A surface that mixes greasy and charged side chains poses two problems at once: a binder must cover the nonpolar atoms while giving the polar groups partners as good as the water they lose. The target here, a putative Se/S carrier protein-like domain-containing protein from Bacillota, offered such a surface to a 74-residue minibinder. All structures and binding outcomes below were estimated by computation, and none was measured.

Target sequence: MEYIATFFTHFGANQFCRTLKKINIKYRMMPVPRKLSSSCGTCVRFFSDDIEFSKNSDDIEGLYKIENDDYIAVFINE

Starting binder: GSLSKEELKRALKEEAEEFKRVLEKMGGKSEEAYRYFQFFKHAAQSDDEEELENYEESLEDGREVLERLRKELQ

In silico complex, binder last:
């Protein structure tokens, strides 16, 4: 499945990329799409079968599943 | 590819300038050009090689976006 993660800070985005790299998940950094709102203008798009590792991240502001040009919130942190 | 830290930093700066030029030609009214300009401008400020490597595939995406936006200007 394809996901997009938004972040509170650019530092957080880079830390998440390090995590994805360690567990061999393909990812790419990109500007946050117009349909999403985020504290930081950088997001990470990735493919994974399991997202349990992401739920303990203090850096993620929102995690969204990508379906047919729509973004479905999995979780959003304050 | 396999770009050095300095090559990545230079490429990110150049990509930001390309988006800035396109944004100016569109009268400042392209939200997409603005978002990519800010994105690459920020990425180019990093001095950490590992962070810069996170943006390498983004450069390929940026080139495709620039091509599309330039066609819209024609």
């Amino acid at each position: 499945m394809e996901y997009i993660a938004t972040f509170f800070t650019h530092f957080g985005a880079n830390q998440f990329c390090r995590t994805l790299k360690k567990i061999n998940i393909k990812y790419r950094m990109m500007p946050v799409p117009r349909k999403l709102s985020s504290s930081c203008g950088t997001c990470v798009r990735f493919f994974s079968d399991d997202i349990e590792f992401s739920k303990n991240s203090d850096d993620i502001e929102g995690l969204y599943k990508i379906e047919n040009d729509d973004y479905i919130a999995v979780f959003i942190n304050e | 590819g396999s770009l050095s830290k300095e090559e990545l930093k230079r490429a990110l700066k150049e990509e930001a300038e390309e988006f800035k030029r396109v944004l100016e030609k569109m009268g400042g009214k392209s939200e997409e050009a603005y978002r990519y300009f800010q994105f690459f401008k920020h990425a180019a400020q990093s001095d950490d090689e590992e962070e810069l490597e996170n943006y390498e595939e983004s450069l390929e995406d940026g080139r495709e976006v620039l091509e599309r936006l330039r066609k819209e200007l024609q």

On the target, Met29, Met30, Pro31 and Thr42 formed a largely nonpolar patch, with Arg28 and Arg34 nearby, while His10, Asn14, Cys17, Arg18 and Lys21 made up a helical region. The binder approached with its second and third helices. Each candidate was made from the parent, meaning the best design so far, and every edited residue belonged to the binder.

The first candidate was Phe39→Leu/Tyr55→Phe. Phe39, on the second helix, lay against the target's Met29, Met30, Pro31 and Thr42, and Tyr55, on the third, also touched Met29. The pair was expected to weaken the complex greatly. Phe55 still met the target's Met29, but Leu39 no longer did. Leucine probably covered the patch less fully than a ring, although the missing tyrosine hydroxyl may also have mattered.

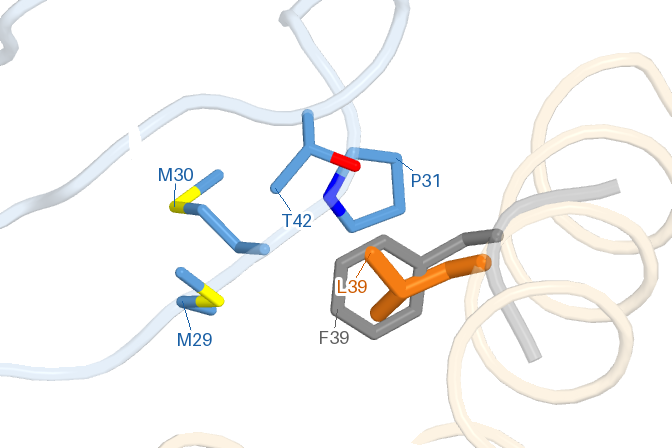
Phe39→Leu beside the target's Met29, Met30, Pro31 and Thr42, with the old side chain gray, the new one orange and target residues blue. Throughout, dashed lines are the polar contacts of just the one model drawn; the description keeps to bonds found in a majority of the models.

Asn54→Glu/Ser58→Pro changed two hydrogen bonders on the third helix. Asn54 bonded to the target's Asn14 and Tyr27 and rested against Cys17 and Met29, while Ser58 bonded to the Met29 backbone. The modelled interaction lost much of the parent's strength. Glu54 gained a salt bridge to the target's Lys21 but gave up Asn14 and Cys17. Proline could not supply serine's hydrogen bond and may also have strained the helix.

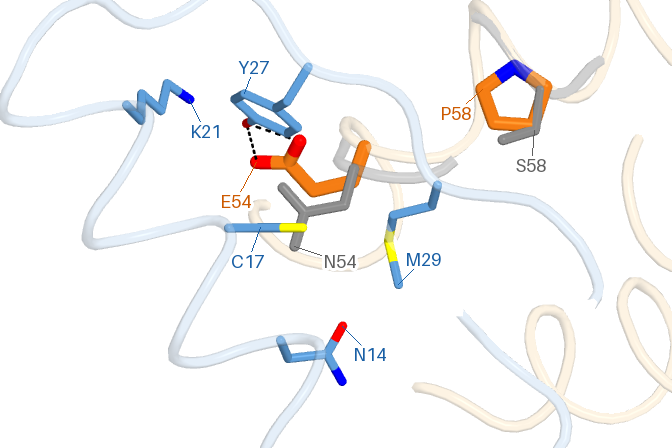
Asn54→Glu/Ser58→Pro with the target's Asn14, Cys17, Lys21, Tyr27 and Met29.

In His42→Phe/Glu51→Gln/Asp61→Glu, the original residues respectively hydrogen-bonded to the target's His10, touched its Asn14 and formed a salt bridge with its Arg28. By prediction, this variant might well bind far less tightly than the parent. It could not be placed reliably on the target, so there were no new contacts to interpret, though phenylalanine necessarily lacked histidine's hydrogen-bonding nitrogens.

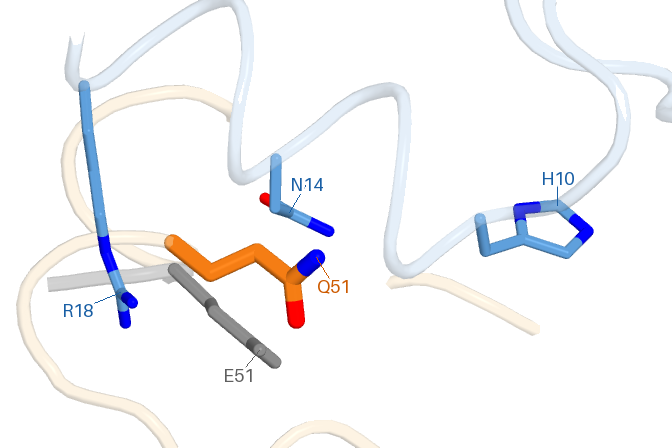
Glu51→Gln near the target's His10, Asn14 and Arg18, with the variant laid onto the parent's pose.

Next came Arg35→His/Glu50→Arg. Arg35 donated a hydrogen bond to the backbone of the target's Val32, and Glu50 paired with its Arg18. These edits were expected to leave a much weaker complex. The binding position was again uncertain, but putting a positive charge opposite the target's Arg18 was a plausible cause.

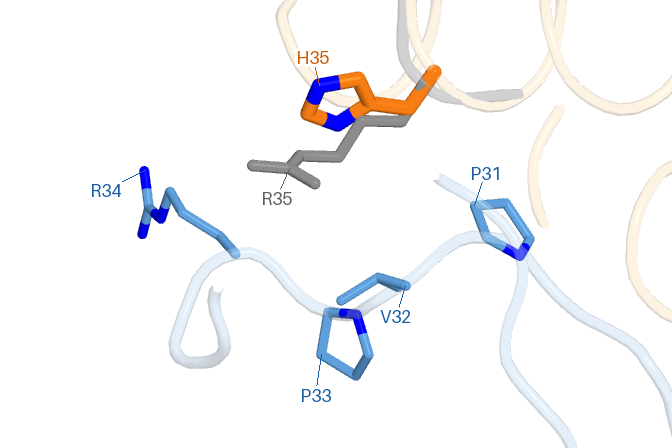
Arg35→His beside the target's Pro31, Val32, Pro33 and Arg34.

Arg35→Val/Phe39→Asp/Glu51→Gln replaced the residues that met the target's Val32 backbone, nonpolar patch and Asn14. The predicted interaction fell far below the parent's, and no dependable arrangement emerged. A carboxylate is costly to bury against methionines, which made Asp39 the likeliest of the three suspects.

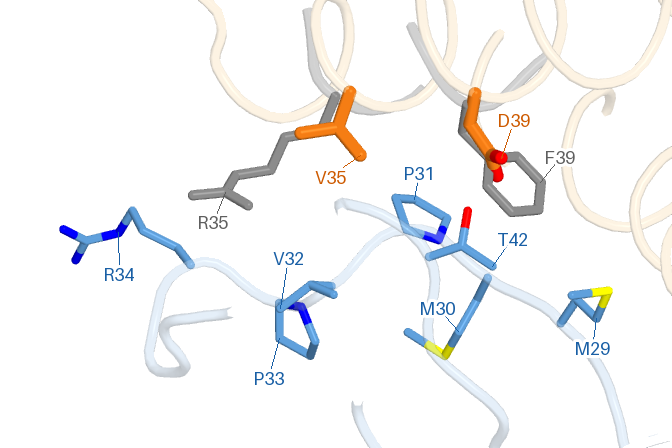
Phe39→Asp and Arg35→Val near the target's Met29 through Arg34 and Thr42, with the variant laid onto the parent's pose.

Phe39→Ala/Tyr55→Phe/Glu57→Asp altered both aromatic residues on the target's Met29, along with Glu57, which formed a salt bridge to its Arg28. The variant was predicted to bind less tightly than the parent. Ala39 reached only the target's Pro31, and Asp57 touched Arg28 without the salt bridge. Phe55, however, spread onto the target's Met30 and Thr42, perhaps filling some of the vacated space and limiting the loss.

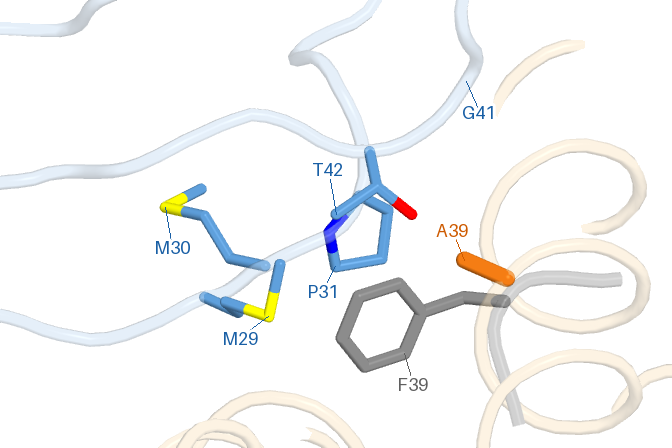
Phe39→Ala with the target's Met29, Met30, Pro31, Gly41 and Thr42.

Phe39→Pro/Glu51→Asp exchanged the ring on the target's nonpolar patch and shortened the side chain touching its Asn14. The complex was expected to weaken sharply, and the model offered no trustworthy placement. Proline probably both uncovered the patch and disturbed the second helix, since it has no backbone NH to donate.

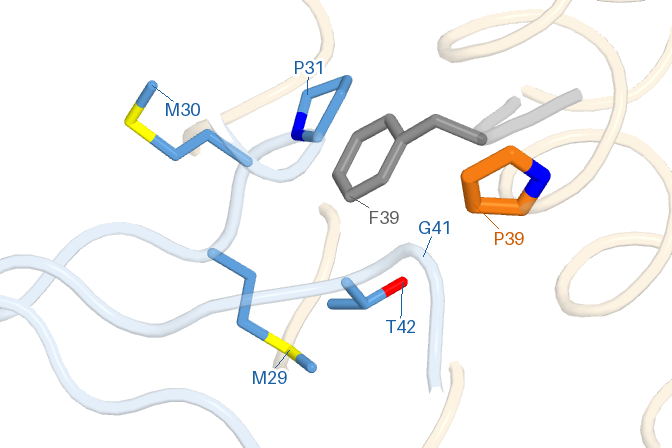
Phe39→Pro with the target's Met29, Met30, Pro31, Gly41 and Thr42.

In Glu53→Asp/Glu57→Ile, the first residue only grazed the target's Lys21, while the second paired with its Arg28. The computed interaction lost strength against the parent. Asp53 stayed marginal, and Ile57 leaned on the target's Tyr27 and Arg28. Removing a negative charge near that arginine may have cost more than the added packing returned.

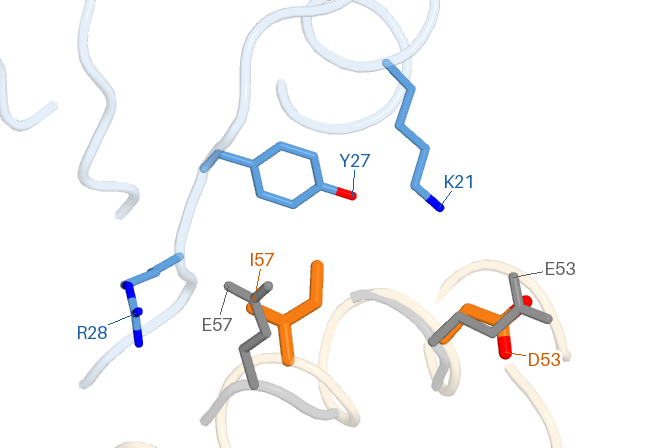
Glu57→Ile and Glu53→Asp near the target's Lys21, Tyr27 and Arg28.

His42→Ser/Glu50→Gln/Asp61→Trp changed the partners of the target's His10, Arg18 and Arg28. Predicted binding was far looser than the parent's. Ser42 made no lasting contact, Gln50 held the target's Arg18 by a neutral hydrogen bond, and Trp61 merely lay against Arg28. The binder's Glu57 also lost its salt bridge, so neutralizing acids that faced arginines likely contributed.

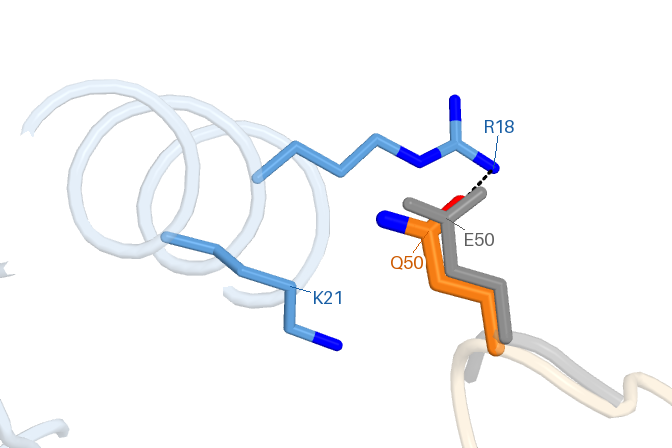
Glu50→Gln beside the target's Arg18 and Lys21.

Tyr36→Trp/Glu57→Asp enlarged the second-helix ring resting on the target's Pro31 and shortened an acid paired with its Arg28. These edits were expected to strengthen the complex, and the candidate became the parent. Trp36 stayed on the proline, while Asp57 touched the arginine without a salt bridge. The contacts did not explain the gain, though a broader aromatic face may suit a proline ring.

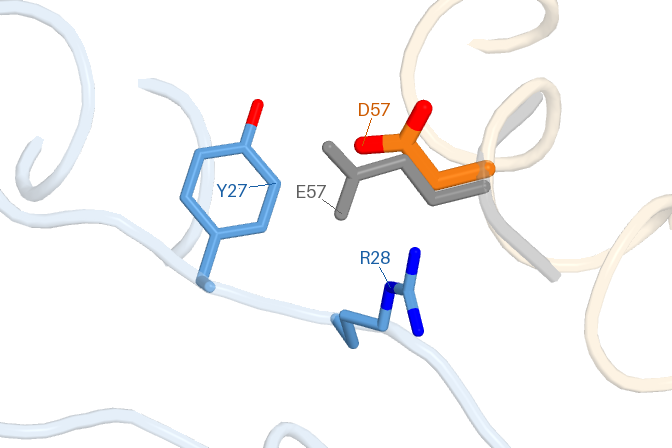
Glu57→Asp beside the target's Tyr27 and Arg28.

Glu53→Val/Asn54→Val replaced the residue skimming the target's Lys21 and the amide bonded to its Asn14 and Tyr27. The modelled interaction was weaker than the new parent's. Val53 remained peripheral, and Val54 fitted against the target's Cys17, Tyr27 and Met29. It could make neither side-chain hydrogen bond, suggesting that packing alone was not enough here.

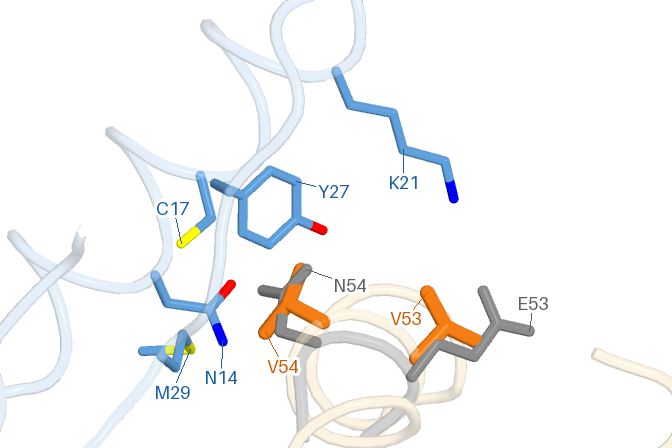
Asn54→Val and Glu53→Val with the target's Asn14, Cys17, Lys21, Tyr27 and Met29.

Gly1→Ser/Glu51→Val combined a terminal residue that had no regular target contact with the glutamate lying against the target's Asn14. By prediction, this variant might well bind more tightly than the parent, and both edits were carried forward. Ser1 stayed clear of the interface, and Val51 kept the Asn14 contact. Valine may have covered that spot without the cost of partly burying a charge, though it was not tested alone.

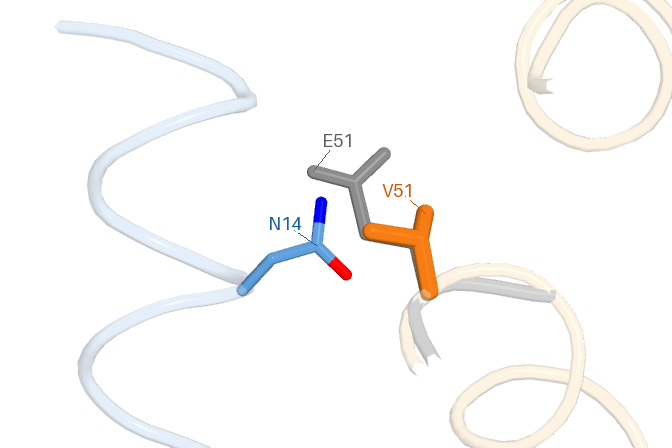
Glu51→Val beside the target's Asn14.

Glu31→Gly/Phe39→Glu/Glu50→Arg altered the binder's salt bridges to the target's Arg34 and Arg18, plus the ring on the nonpolar patch. A much weaker complex was expected. Gly31 lost contact, and Arg50 brought like charge close to the target's Arg18. Glu39 hydrogen-bonded to the target's Thr42 but left Met29, and its charge probably sat poorly in those surroundings.

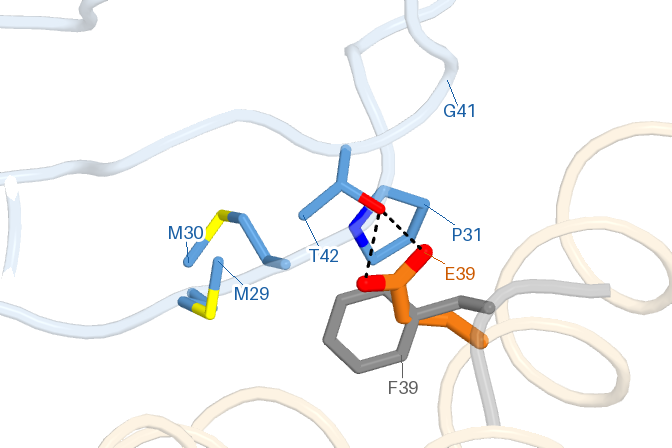
Phe39→Glu with the target's Met29, Met30, Pro31, Gly41 and Thr42.

Trp36→Tyr/Asp61→Glu restored the original ring on the target's Pro31 and lengthened the acid paired with its Arg28. The predicted interaction lost strength against the parent. Tyr36 still touched the proline, but Glu61 made no salt bridge, and the binder's Asp57 slipped off the arginine. Either the smaller ring or a misplaced carboxylate could have been responsible.

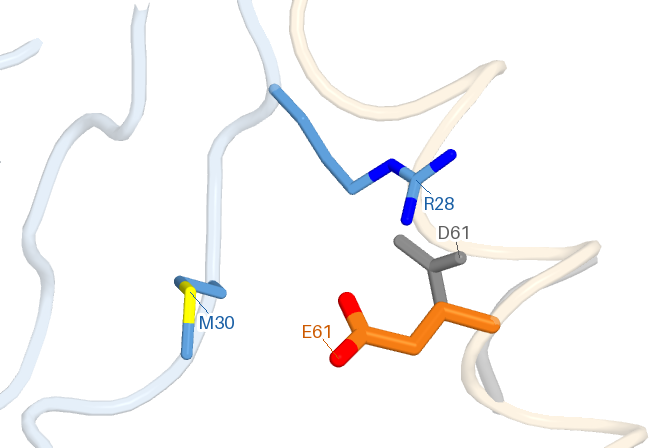
Asp61→Glu near the target's Arg28 and Met30.

Phe39→Ala/His42→Phe/Val51→Leu changed the residues meeting the target's nonpolar patch, His10 and Asn14. This variant was predicted to bind far less tightly than the parent, and its position could not be settled. Alanine at 39 had been less damaging alongside Phe55, so the absence of that compensation, or the other two edits, may have deepened the loss.

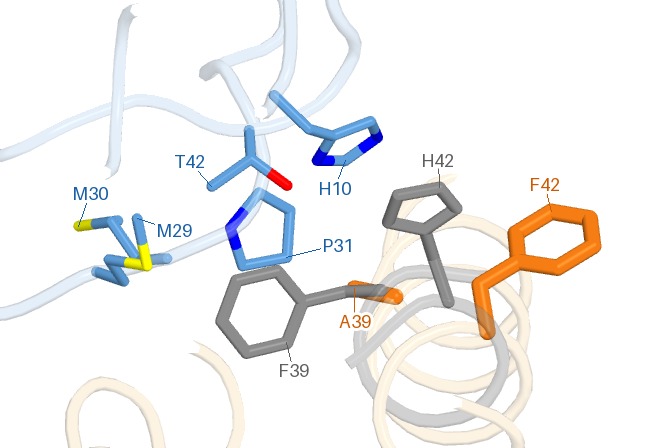
Phe39→Ala and His42→Phe with the target's His10, Met29, Met30, Pro31 and Thr42.

Arg10→Glu/Arg35→Asp/Lys41→Ala removed three positive charges from the binder. Arg10, on the first helix, and Lys41, on the second, had no persistent target contact, whereas Arg35 bonded to the target's Val32 backbone and lay against its Arg34. The edits were expected to strengthen the complex, and this candidate became the parent. Asp35 formed a salt bridge with the target's Arg34, plausibly turning repulsion into attraction. Glu10 and Ala41 stayed out of contact, but the more negative overall charge may also have helped.

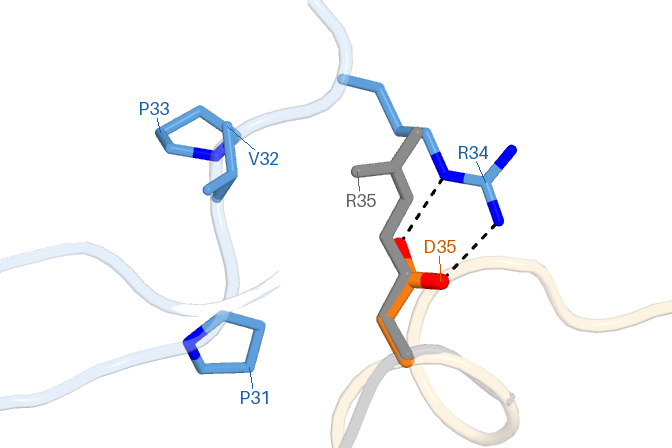
Arg35→Asp beside the target's Pro31, Val32, Pro33 and Arg34.

Asn54→Trp/Asp61→Lys replaced the amide linking the target's Asn14 and Tyr27 and the acid paired with its Arg28. The computed interaction dropped far below the parent's. Trp54 touched more of the target and kept a hydrogen bond to Tyr27, but the binder's Phe39, Val51 and Asp57 each lost a contact. The bulky ring may have wedged the surfaces apart, while Lys61 set a positive charge against the target's arginine.

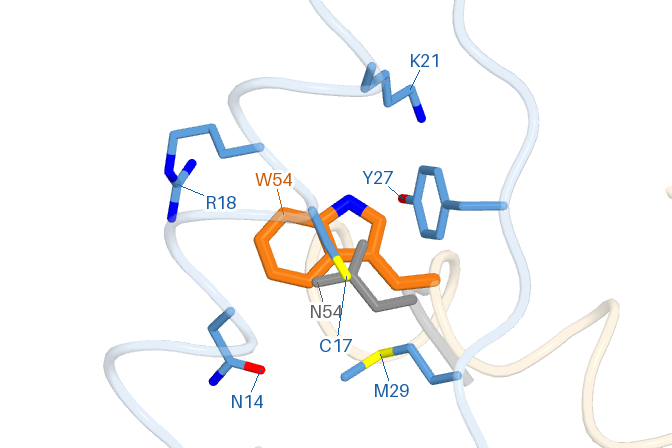
Asn54→Trp with the target's Asn14, Cys17, Arg18, Lys21, Tyr27 and Met29.

The best design overall carried Gly1→Ser/Arg10→Glu/Arg35→Asp/Tyr36→Trp/Lys41→Ala/Glu51→Val/Glu57→Asp. It was predicted to bind far better than the start, with a confidently modelled interface.

Final binder: SSLSKEELKEALKEEAEEFKRVLEKMGGKSEEAYDWFQFFAHAAQSDDEEVLENYEDSLEDGREVLERLRKELQ

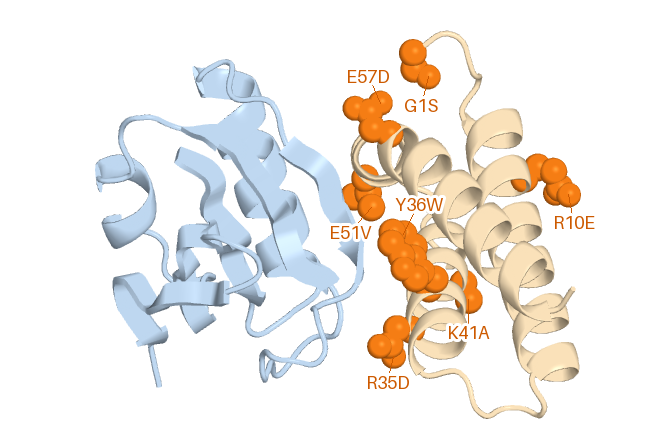
The whole final complex, with the target pale blue, the binder pale orange and side chains that differ from the start as orange spheres.

Because every candidate combined edits, the preferences at single positions remained inferences. The predictions favored an aromatic core: Phe39 across the target's Met29, Met30, Pro31 and Thr42, supported by Trp36 on Pro31 and Tyr55 on Met29. Beside it they favored well-placed hydrogen bonders, with His42 meeting the target's His10, Asn54 linking its Asn14 and Tyr27, and Ser58 reaching its Met29 backbone. A small nonpolar Val51 suited the contact with the target's Asn14. Around the rim they favored acids facing the target's arginines: Glu31 and Asp35 at Arg34, Glu50 at Arg18, and Asp61, with Asp57 alongside, at Arg28. They argued against smaller or charged residues at binder position 39, replacing His42 or Asn54, prolines within the contact helices, and positive charges opposite those arginines.